Engineer: The target is the ribonuclease VapC from Actinomycetes: MIVLDSGVLIAYANPDDAHHRGVLDLLSRASDESFSVTALTLAEALIHPVRADIVGEMVKAIAALGLYVEDLREQDAVALARVRAATGLKMPDALVVHTAERFGGSVATTDARLAAAAESRGLLVHQI

The starting antibody Fv is: VH: EVQLVQSGAEVKKPGESLRISCKGSGYTSIFDLISWVRQMPGKGLEWMGRIILDSGRTNYSPSFQGHVTLSADKSISTAYLQWSSLKASDTAIYYCARFNYFPFISFDSWGQGTLVTVSS VL: DIQMTQSPSSLSASVGDRVTITCRASQSIDDYLNWYQQKPGKAPKLLIYAADSLQSGVPSRFSGRLSGTDFTLTISSLQPEDFATYYCQQTYIVRITFGQGTKVEIK

The two are predicted to dock like this:
Amino acid sequence: MIVLDSGVLIAYANPDDAHHRGVLDLLSRASDESFSVTALTLAEALIHPVRADIVGEMVKAIAALGLYVEDLREQDAVALARVRAATGLKMPDALVVHTAERFGGSVATTDARLAAAAESRGLLVHQI
Amino acid sequence: EVQLVQSGAEVKKPGESLRISCKGSGYTSIFDLISWVRQMPGKGLEWMGRIILDSGRTNYSPSFQGHVTLSADKSISTAYLQWSSLKASDTAIYYCARFNYFPFISFDSWGQGTLVTVSS
Amino acid sequence: DIQMTQSPSSLSASVGDRVTITCRASQSIDDYLNWYQQKPGKAPKLLIYAADSLQSGVPSRFSGRLSGTDFTLTISSLQPEDFATYYCQQTYIVRITFGQGTKVEIK
Repeated sequence: MIVLDSGVLIAYANPDDAHHRGVLDLLSRASDESFSVTALTLAEALIHPVRADIVGEMVKAIAALGLYVEDLREQDAVALARVRAATGLKMPDALVVHTAERFGGSVATTDARLAAAAESRGLLVHQI
Repeated sequence: EVQLVQSGAEVKKPGESLRISCKGSGYTSIFDLISWVRQMPGKGLEWMGRIILDSGRTNYSPSFQGHVTLSADKSISTAYLQWSSLKASDTAIYYCARFNYFPFISFDSWGQGTLVTVSS
Repeated sequence: DIQMTQSPSSLSASVGDRVTITCRASQSIDDYLNWYQQKPGKAPKLLIYAADSLQSGVPSRFSGRLSGTDFTLTISSLQPEDFATYYCQQTYIVRITFGQGTKVEIK
């Protein structure tokens, strides 16, 4: 399992994104891995589509990518809080890290700060 | 890179119909949104409306609702702007622009413009 | 609808001058404000998005700022190729509106 941050999700969804090829290369190299996003990362990616009245189109496009969407559960609360306290990450990025820890997965990101925080937690990081 | 190529200049009489085109390259079939922008001689930019190429779904500026029709042919990556009955006041340059929503909502690519002249 | 009021409507400046163009929104639009440059006979070109983010390939002498509903475009050192008309654009709602434009003339 590879958990994507919002930047990588957007790059994957958008062929015009500068990182699009890098995301496709990762998927090719990690042929047995699934791509996952948190529900909060998905919400972040939908803010501009909501403003532009294209959320239906964007949800359809994201669904066509074949991503898994991971929910935040009540039993995740303590572990998520510890990740945030240890890393200083904002809550959406902390949830990416926690979700990767929960499933024994890795993180894909374009953000050097998130990459460093995930590495400090002992996670494998795919920096795009 | 997205490129938008518009159909050539048109000279028309009042009451005639017209359809102009905007053909794109580098589109994705899912996220391609095209806006149309009018610029009357010596005037500023006016947003007319937009179309989502994949679904054909449109939004119009109130000033242009009922005056023009936006349509698309997704199979050839082309958006259309159409008048059923031109007026002299339709004399302007018409731009198509790609509506982008990542990383931000903007018009990041523009066609070269189509001059429409409507005169007796 | 959201009105975008630009000022000044035109200005003249010398090469090397610092030029500031302002745009005021009739309501809060957060950072949903873009700046475009249009040269005579040419299509508009995106310069700045999200009020202060520089579009790829745009010279660093261009910058944007926001304060409440007031937005500014600054050219730190005007060049001969900066002769153009500049437009602000709000994208906060689906019904997009442009400012009326500011014509910059080089002395």

Where does it sit?

Analyst: Mainly against the target's helical stretch from His48 to Ala61, including the loop residue Asp53, and the nearby Ile10 to Asp16 region. Numbering runs sequentially along each chain, and antibody residues are marked VH or VL. All structures and binding effects here are predicted, not measured.

Engineer: What about a candidate with VH p.Thr28Ile, p.Tyr101Phe and p.Ile105Pro, plus VL p.Thr91Val?

Analyst: VH Thr28 touches target Pro15, VH Tyr101 meets Ile54 and Met58, and VH Ile105 meets His48, Arg51 and Ala52; VL Thr91 has no lasting contact. Computed binding is essentially unchanged. VH Phe101 shifts toward His48 and Ala52, while VH Pro105 keeps only His48. Gains and losses may cancel.

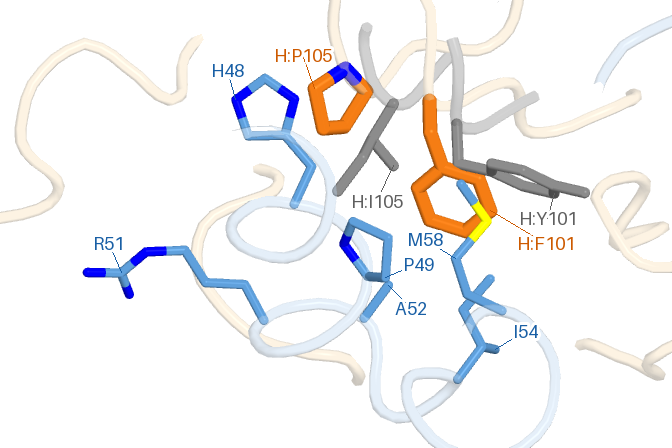
VH p.Tyr101Phe and p.Ile105Pro near target His48, Ala52 and Ile54, with old side chains gray, new ones orange and target residues blue. Throughout, dashed lines are the polar contacts of just the one model drawn; only those that persist from model to model count as bonds in the text.

Engineer: And VH p.Arg57Gln?

Analyst: This CDR-H2 arginine forms salt bridges with target Asp53 and Glu57 and hydrogen-bonds to the Asp53 backbone. The predicted effect is strongly negative. No reliable pose emerges, probably because neutral glutamine cannot replace those salt bridges.

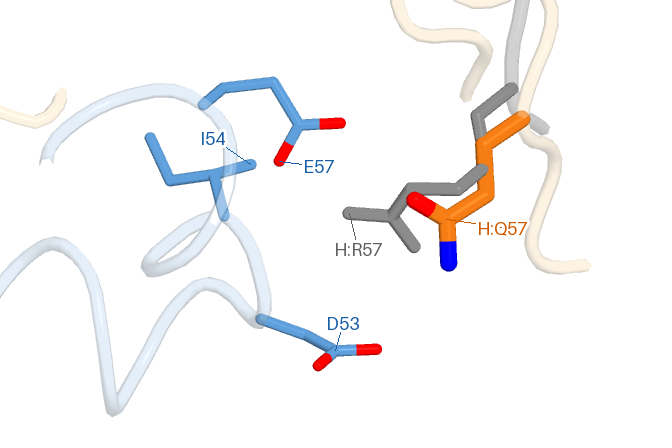
VH p.Arg57Gln with target Asp53, Ile54 and Glu57.

Engineer: What if VH takes p.Gly26Pro, p.Leu33Met, p.Ile52Ser and p.Pro103Tyr together?

Analyst: VH Leu33 and Ile52 rest on target Ile54, the latter also on Glu57. VH Pro103 grazes His48, and VH Gly26 makes no stable contact. The predicted effect is about neutral. VH Tyr103 reaches Ile10 and Asn14 and hydrogen-bonds to Asp17, but VH Met33 and Ser52 leave Ile54, perhaps offsetting that.

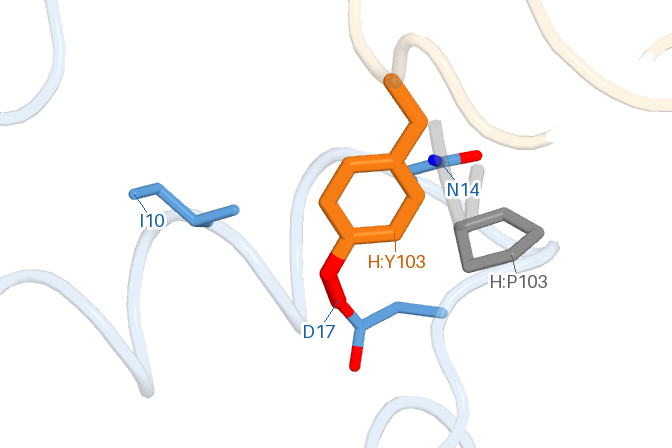
VH p.Pro103Tyr with target Ile10, Asn14 and Asp17, the old binder overlaid on the new pose.

Engineer: How does VH p.Leu33Glu fare?

Analyst: It replaces the CDR-H1 leucine lying against target Ile54, and is predicted to impair binding. The pose becomes uncertain; burying a charge against a hydrophobic side chain is probably costly.

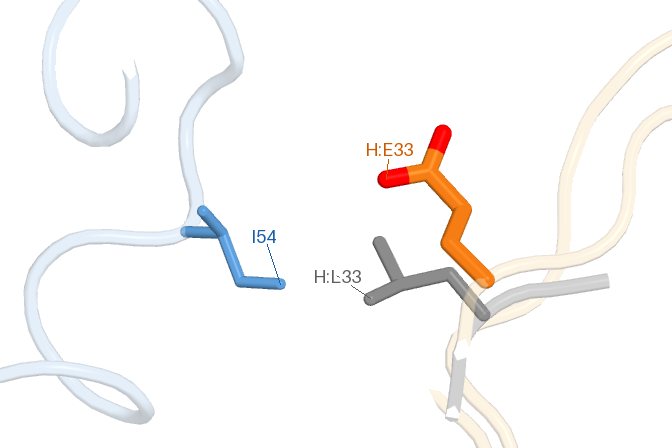
VH p.Leu33Glu with target Ile54.

Engineer: Take VH p.Phe31Glu with p.Arg57His.

Analyst: VH Phe31 covers target Met58 and Ala61, while VH Arg57 pairs with Asp53 and Glu57. Computed binding goes down sharply, leaving no dependable pose. Adding an acid and removing a positive charge could each hurt near these target acids.

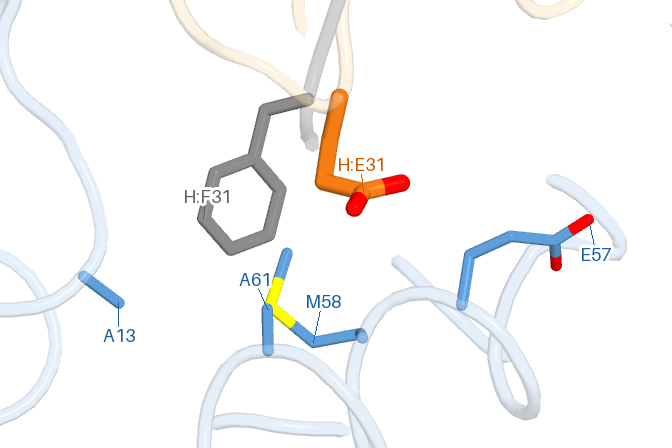
VH p.Phe31Glu with target Glu57, Met58 and Ala61.

Engineer: And VH p.Ile30Pro with p.Phe31Asp?

Analyst: Both original residues touch target Ala61, and VH Phe31 also touches Met58. The pair is predicted to impair binding severely. The complex cannot be placed with confidence. Aspartate plausibly suits this nonpolar patch poorly, but its effect is not separated from the proline's.

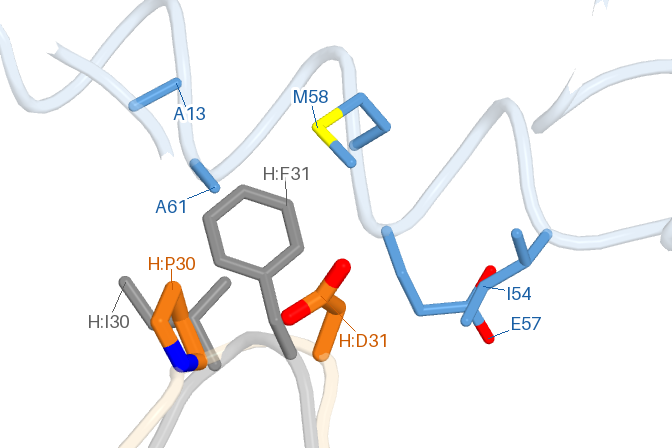
VH p.Phe31Asp and p.Ile30Pro with target Ala13, Met58 and Ala61.

Engineer: What does VH p.Ile52Lys do?

Analyst: The isoleucine lies against target Ile54 and Glu57. The predicted effect is strongly negative, with no trustworthy pose. Despite the nearby acids, lysine may bury its charge against Ile54 or crowd the CDR-H2 arginines.

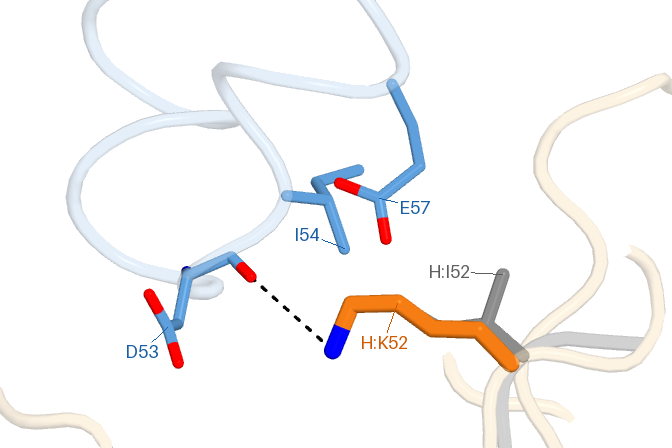
VH p.Ile52Lys with target Asp53, Ile54 and Glu57.

Engineer: How about VH p.Arg57Lys?

Analyst: The arginine engages both target Asp53 and Glu57. Computed binding goes down, though less than with glutamine. Lysine keeps the Glu57 salt bridge but loses Asp53, as do VH Arg50 and VL Val94. Arginine's broad guanidinium group seems to matter beyond its charge.

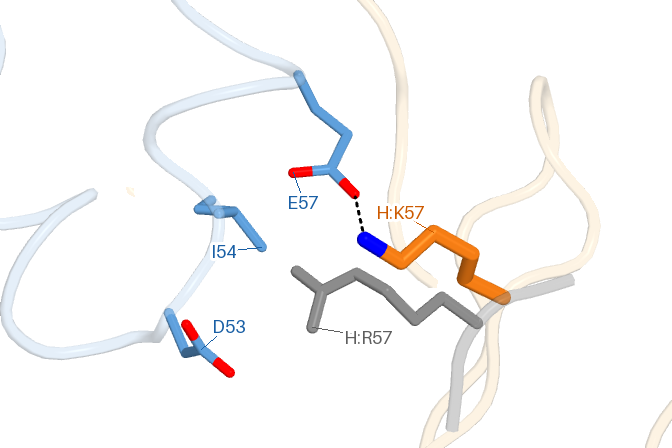
VH p.Arg57Lys with target Asp53 and Glu57.

Engineer: And VH p.Phe31Val?

Analyst: It removes the ring over target Met58 and Ala61. The predicted effect is positive, and this candidate becomes the baseline. Valine contacts Glu57 and Met58, and VH Ser55 gains a hydrogen bond to Glu57. A compact nonpolar residue may let the loops settle closer.

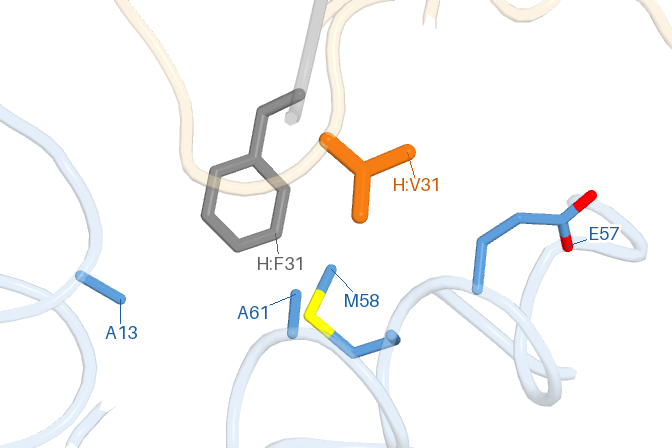
VH p.Phe31Val with target Glu57, Met58 and Ala61.

Engineer: From that baseline, what about VH p.Thr28Arg?

Analyst: The threonine only brushes target Asn14, Pro15 and Asp16. Computed binding holds about level, so the baseline stays. Arginine remains just as peripheral and forms no salt bridge with Asp16.

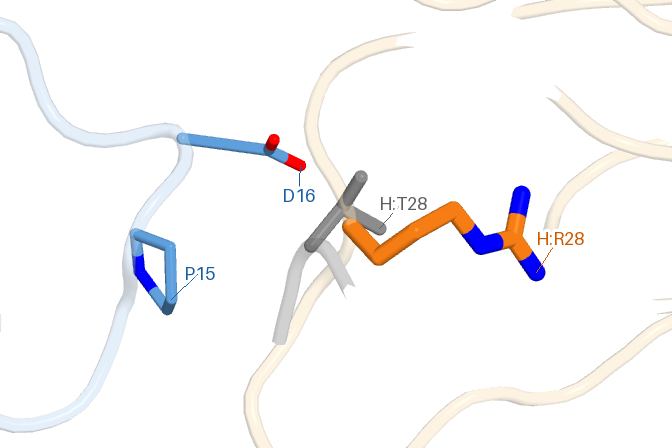
VH p.Thr28Arg with target Pro15 and Asp16.

Engineer: VH p.Tyr101Leu?

Analyst: This CDR-H3 tyrosine touches target Ile54 and Met58. Predicted binding hardly moves. Leucine meets His48, Pro49 and Ile54, suggesting that a ring is dispensable. VH Ser29 gains a hydrogen bond to Asn14, while VH Pro103 loses its backbone bond to His48.

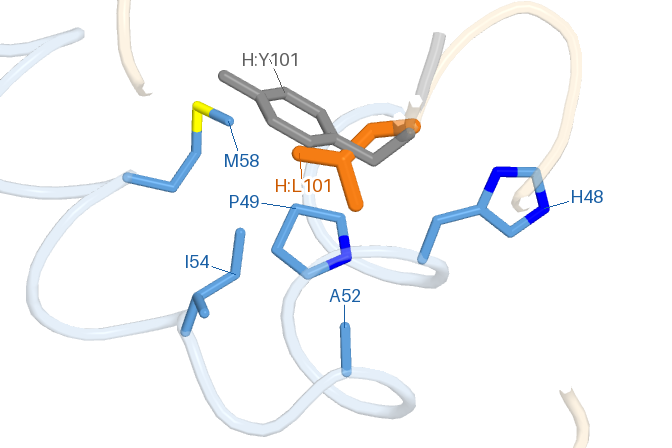
VH p.Tyr101Leu with target His48, Pro49, Ile54 and Met58.

Engineer: What happens with VL p.Tyr92Arg?

Analyst: The CDR-L3 tyrosine leans on target Arg51. The mutation is predicted to impair binding. It puts like charges close together, which probably repel, and VL Tyr32 loses its hydrogen bond to His48.

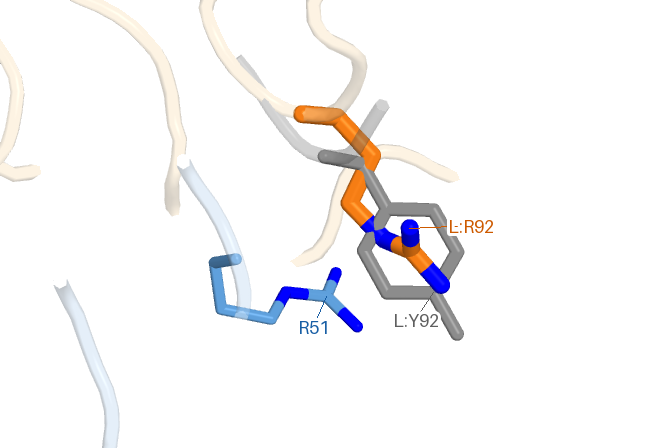
VL p.Tyr92Arg with target Arg51.

Engineer: Consider VH p.Ser29Asp with p.Phe102Val.

Analyst: VH Ser29 skims target Ala13, Asn14 and Pro15; VH Phe102 nestles among Ile10, Pro49 and Met58. Computed binding drops steeply. The aspartate stays marginal, and valine reaches only Ile10. An underfilled hydrophobic pocket is a likely cause, though the acid may contribute.

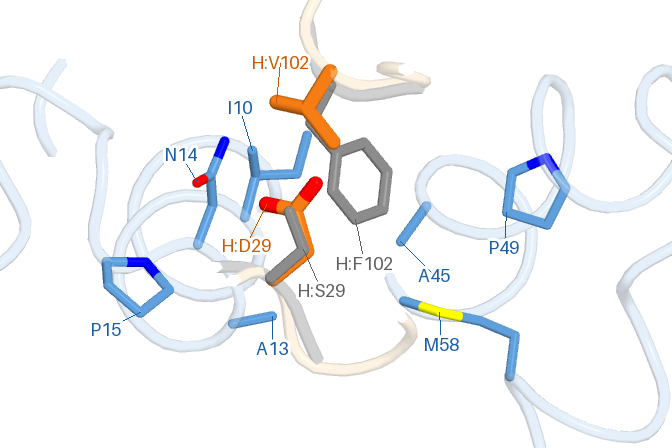
VH p.Phe102Val and p.Ser29Asp with target Ile10, Asn14, Pro49 and Met58.

Engineer: And VH p.Leu33Met, p.Arg57Lys, p.Tyr101Thr and p.Phe104Val together?

Analyst: In order, the original residues contact target Ile54; Asp53 and Glu57; Ile54 and Met58; and His48. The predicted effect is heavily negative, and no convincing pose results. The lysine was already unfavorable alone, and the smaller CDR-H3 side chains may add to the loss.

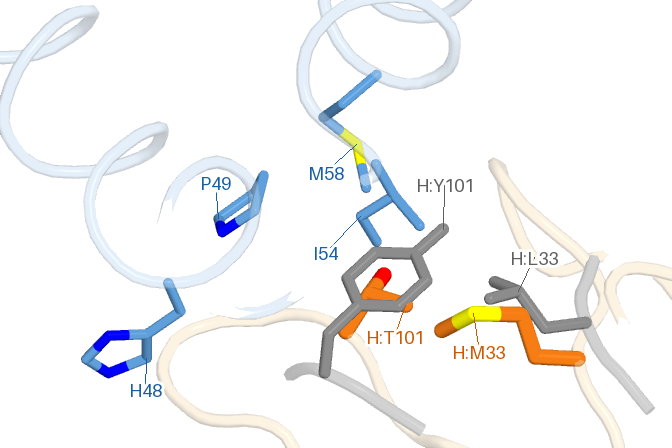
VH p.Tyr101Thr and p.Leu33Met with target His48, Pro49, Ile54 and Met58.

Engineer: What of VH p.Ser29Arg, p.Leu33Ile, p.Ser55Thr and p.Tyr101Ile?

Analyst: VH Ser29 skirts target Asn14, VH Leu33 touches Ile54, VH Ser55 hydrogen-bonds to Glu57, and VH Tyr101 meets Ile54 and Met58. The set is predicted to improve binding, and all four enter the baseline. VH Arg29 contacts Asn14 and forms a salt bridge with Asp16, while VH Ile101 meets His48, Pro49 and Ile54. The other two keep their predecessors' contacts. The salt bridge may help, but no single mutation can be credited.

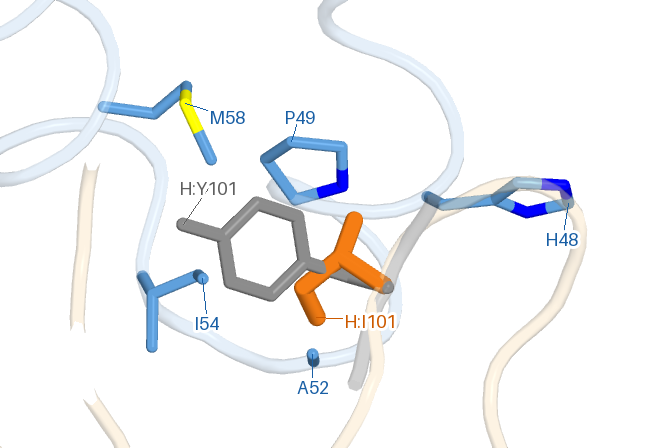
VH p.Tyr101Ile with target His48, Pro49, Ile54 and Met58.

Engineer: How about VH p.Arg29Trp with p.Val31Tyr?

Analyst: VH Arg29 touches target Asn14 and pairs with Asp16; VH Val31 sits against Glu57 and Met58. Computed binding goes down. Tryptophan keeps Asn14 but not the salt bridge, tyrosine trades Met58 for Ala61, and VH Thr55 loses Glu57. Both the lost charge and the added bulk could be responsible.

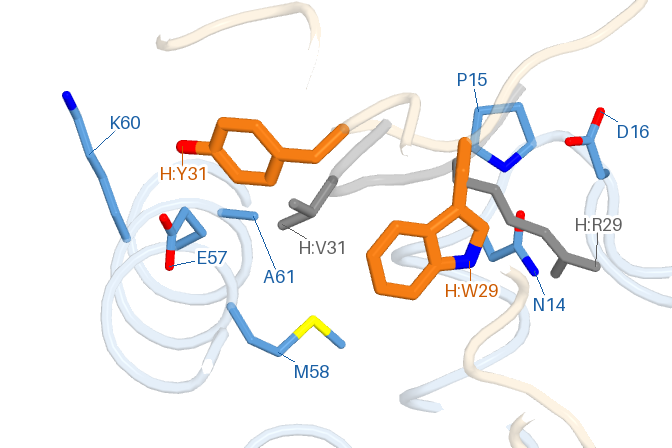
VH p.Val31Tyr and p.Arg29Trp with target Asn14, Asp16, Glu57, Met58 and Ala61.

Engineer: And VH p.Ile30Pro with p.Phe99Val?

Analyst: VH Ile30 now touches target Ala13, Met58, Ala61, Ile62 and Leu65, and its backbone hydrogen-bonds to Asn14. VH Phe99 touches Ala52. The predicted effect is positive, so both carry forward. Proline contacts Ala13, Asn14 and Met58, while the new valine has no persistent contact. Elsewhere, VH Val31 reaches Ile54, VH Arg50 gains a salt bridge with Asp53, and VL Tyr92 hydrogen-bonds to Arg51. The mutated residues' own contacts do not explain the gain; the loops may simply seat better.

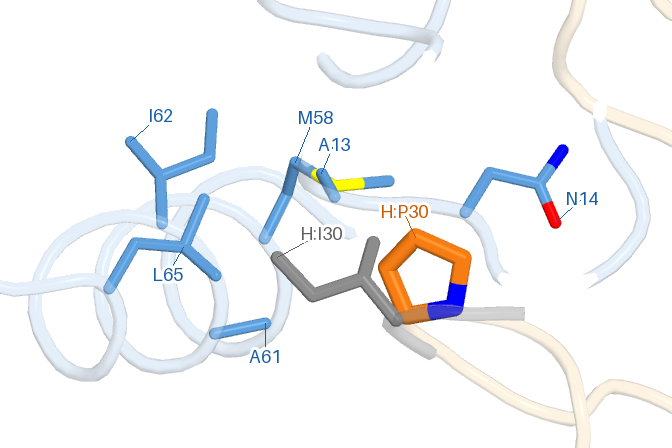
VH p.Ile30Pro with target Ala13, Asn14, Met58 and Ala61.

Engineer: Which design comes out best overall?

Analyst: That one, with predicted binding far above the start and a confidently modelled interface. It carries VH p.Ser29Arg, p.Ile30Pro, p.Phe31Val, p.Leu33Ile, p.Ser55Thr, p.Phe99Val and p.Tyr101Ile, with VL unchanged.

Its sequence is: VH: EVQLVQSGAEVKKPGESLRISCKGSGYTRPVDIISWVRQMPGKGLEWMGRIILDTGRTNYSPSFQGHVTLSADKSISTAYLQWSSLKASDTAIYYCARVNIFPFISFDSWGQGTLVTVSS VL: DIQMTQSPSSLSASVGDRVTITCRASQSIDDYLNWYQQKPGKAPKLLIYAADSLQSGVPSRFSGRLSGTDFTLTISSLQPEDFATYYCQQTYIVRITFGQGTKVEIK

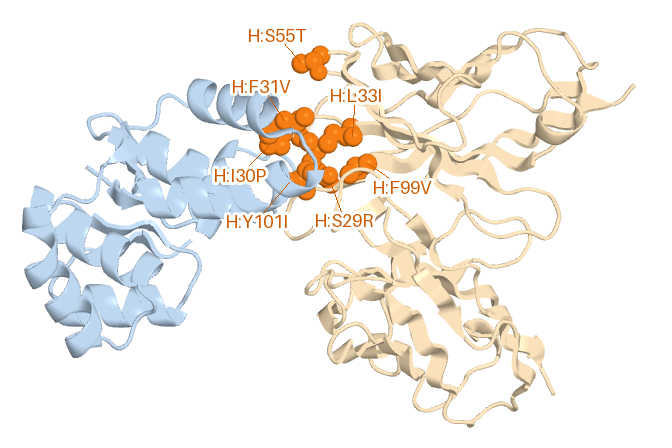
The final complex, with the target pale blue, the binder pale orange and side chains that differ from the start as orange spheres.

Engineer: So what does this target want from a binder?

Analyst: The predictions favor a hydrophobic center bordered by well-placed positive charges. Around target Ile54 and Met58, that means compact nonpolar residues such as VH Val31, Ile33, Ile52 and Ile101, with the larger VH Phe102 filling the pocket by Ile10 and Pro49.

Target Asp53 and Glu57 are best served by arginine at VH 57, supported by VH Arg50 and a hydroxyl at VH 55. VH Arg29 and Arg98 pair with Asp16. Target His48 and Arg51 take hydrogen bonds and packing from VL Tyr32 and Tyr92, alongside VH Phe104 and Ile105.

The predictions argue against charges at VH 33 or 52, replacing VH Arg57, and a positive charge facing target Arg51. With less certainty, since these came in combinations, they also disfavor acids at VH 31 and shrinking VH Phe102.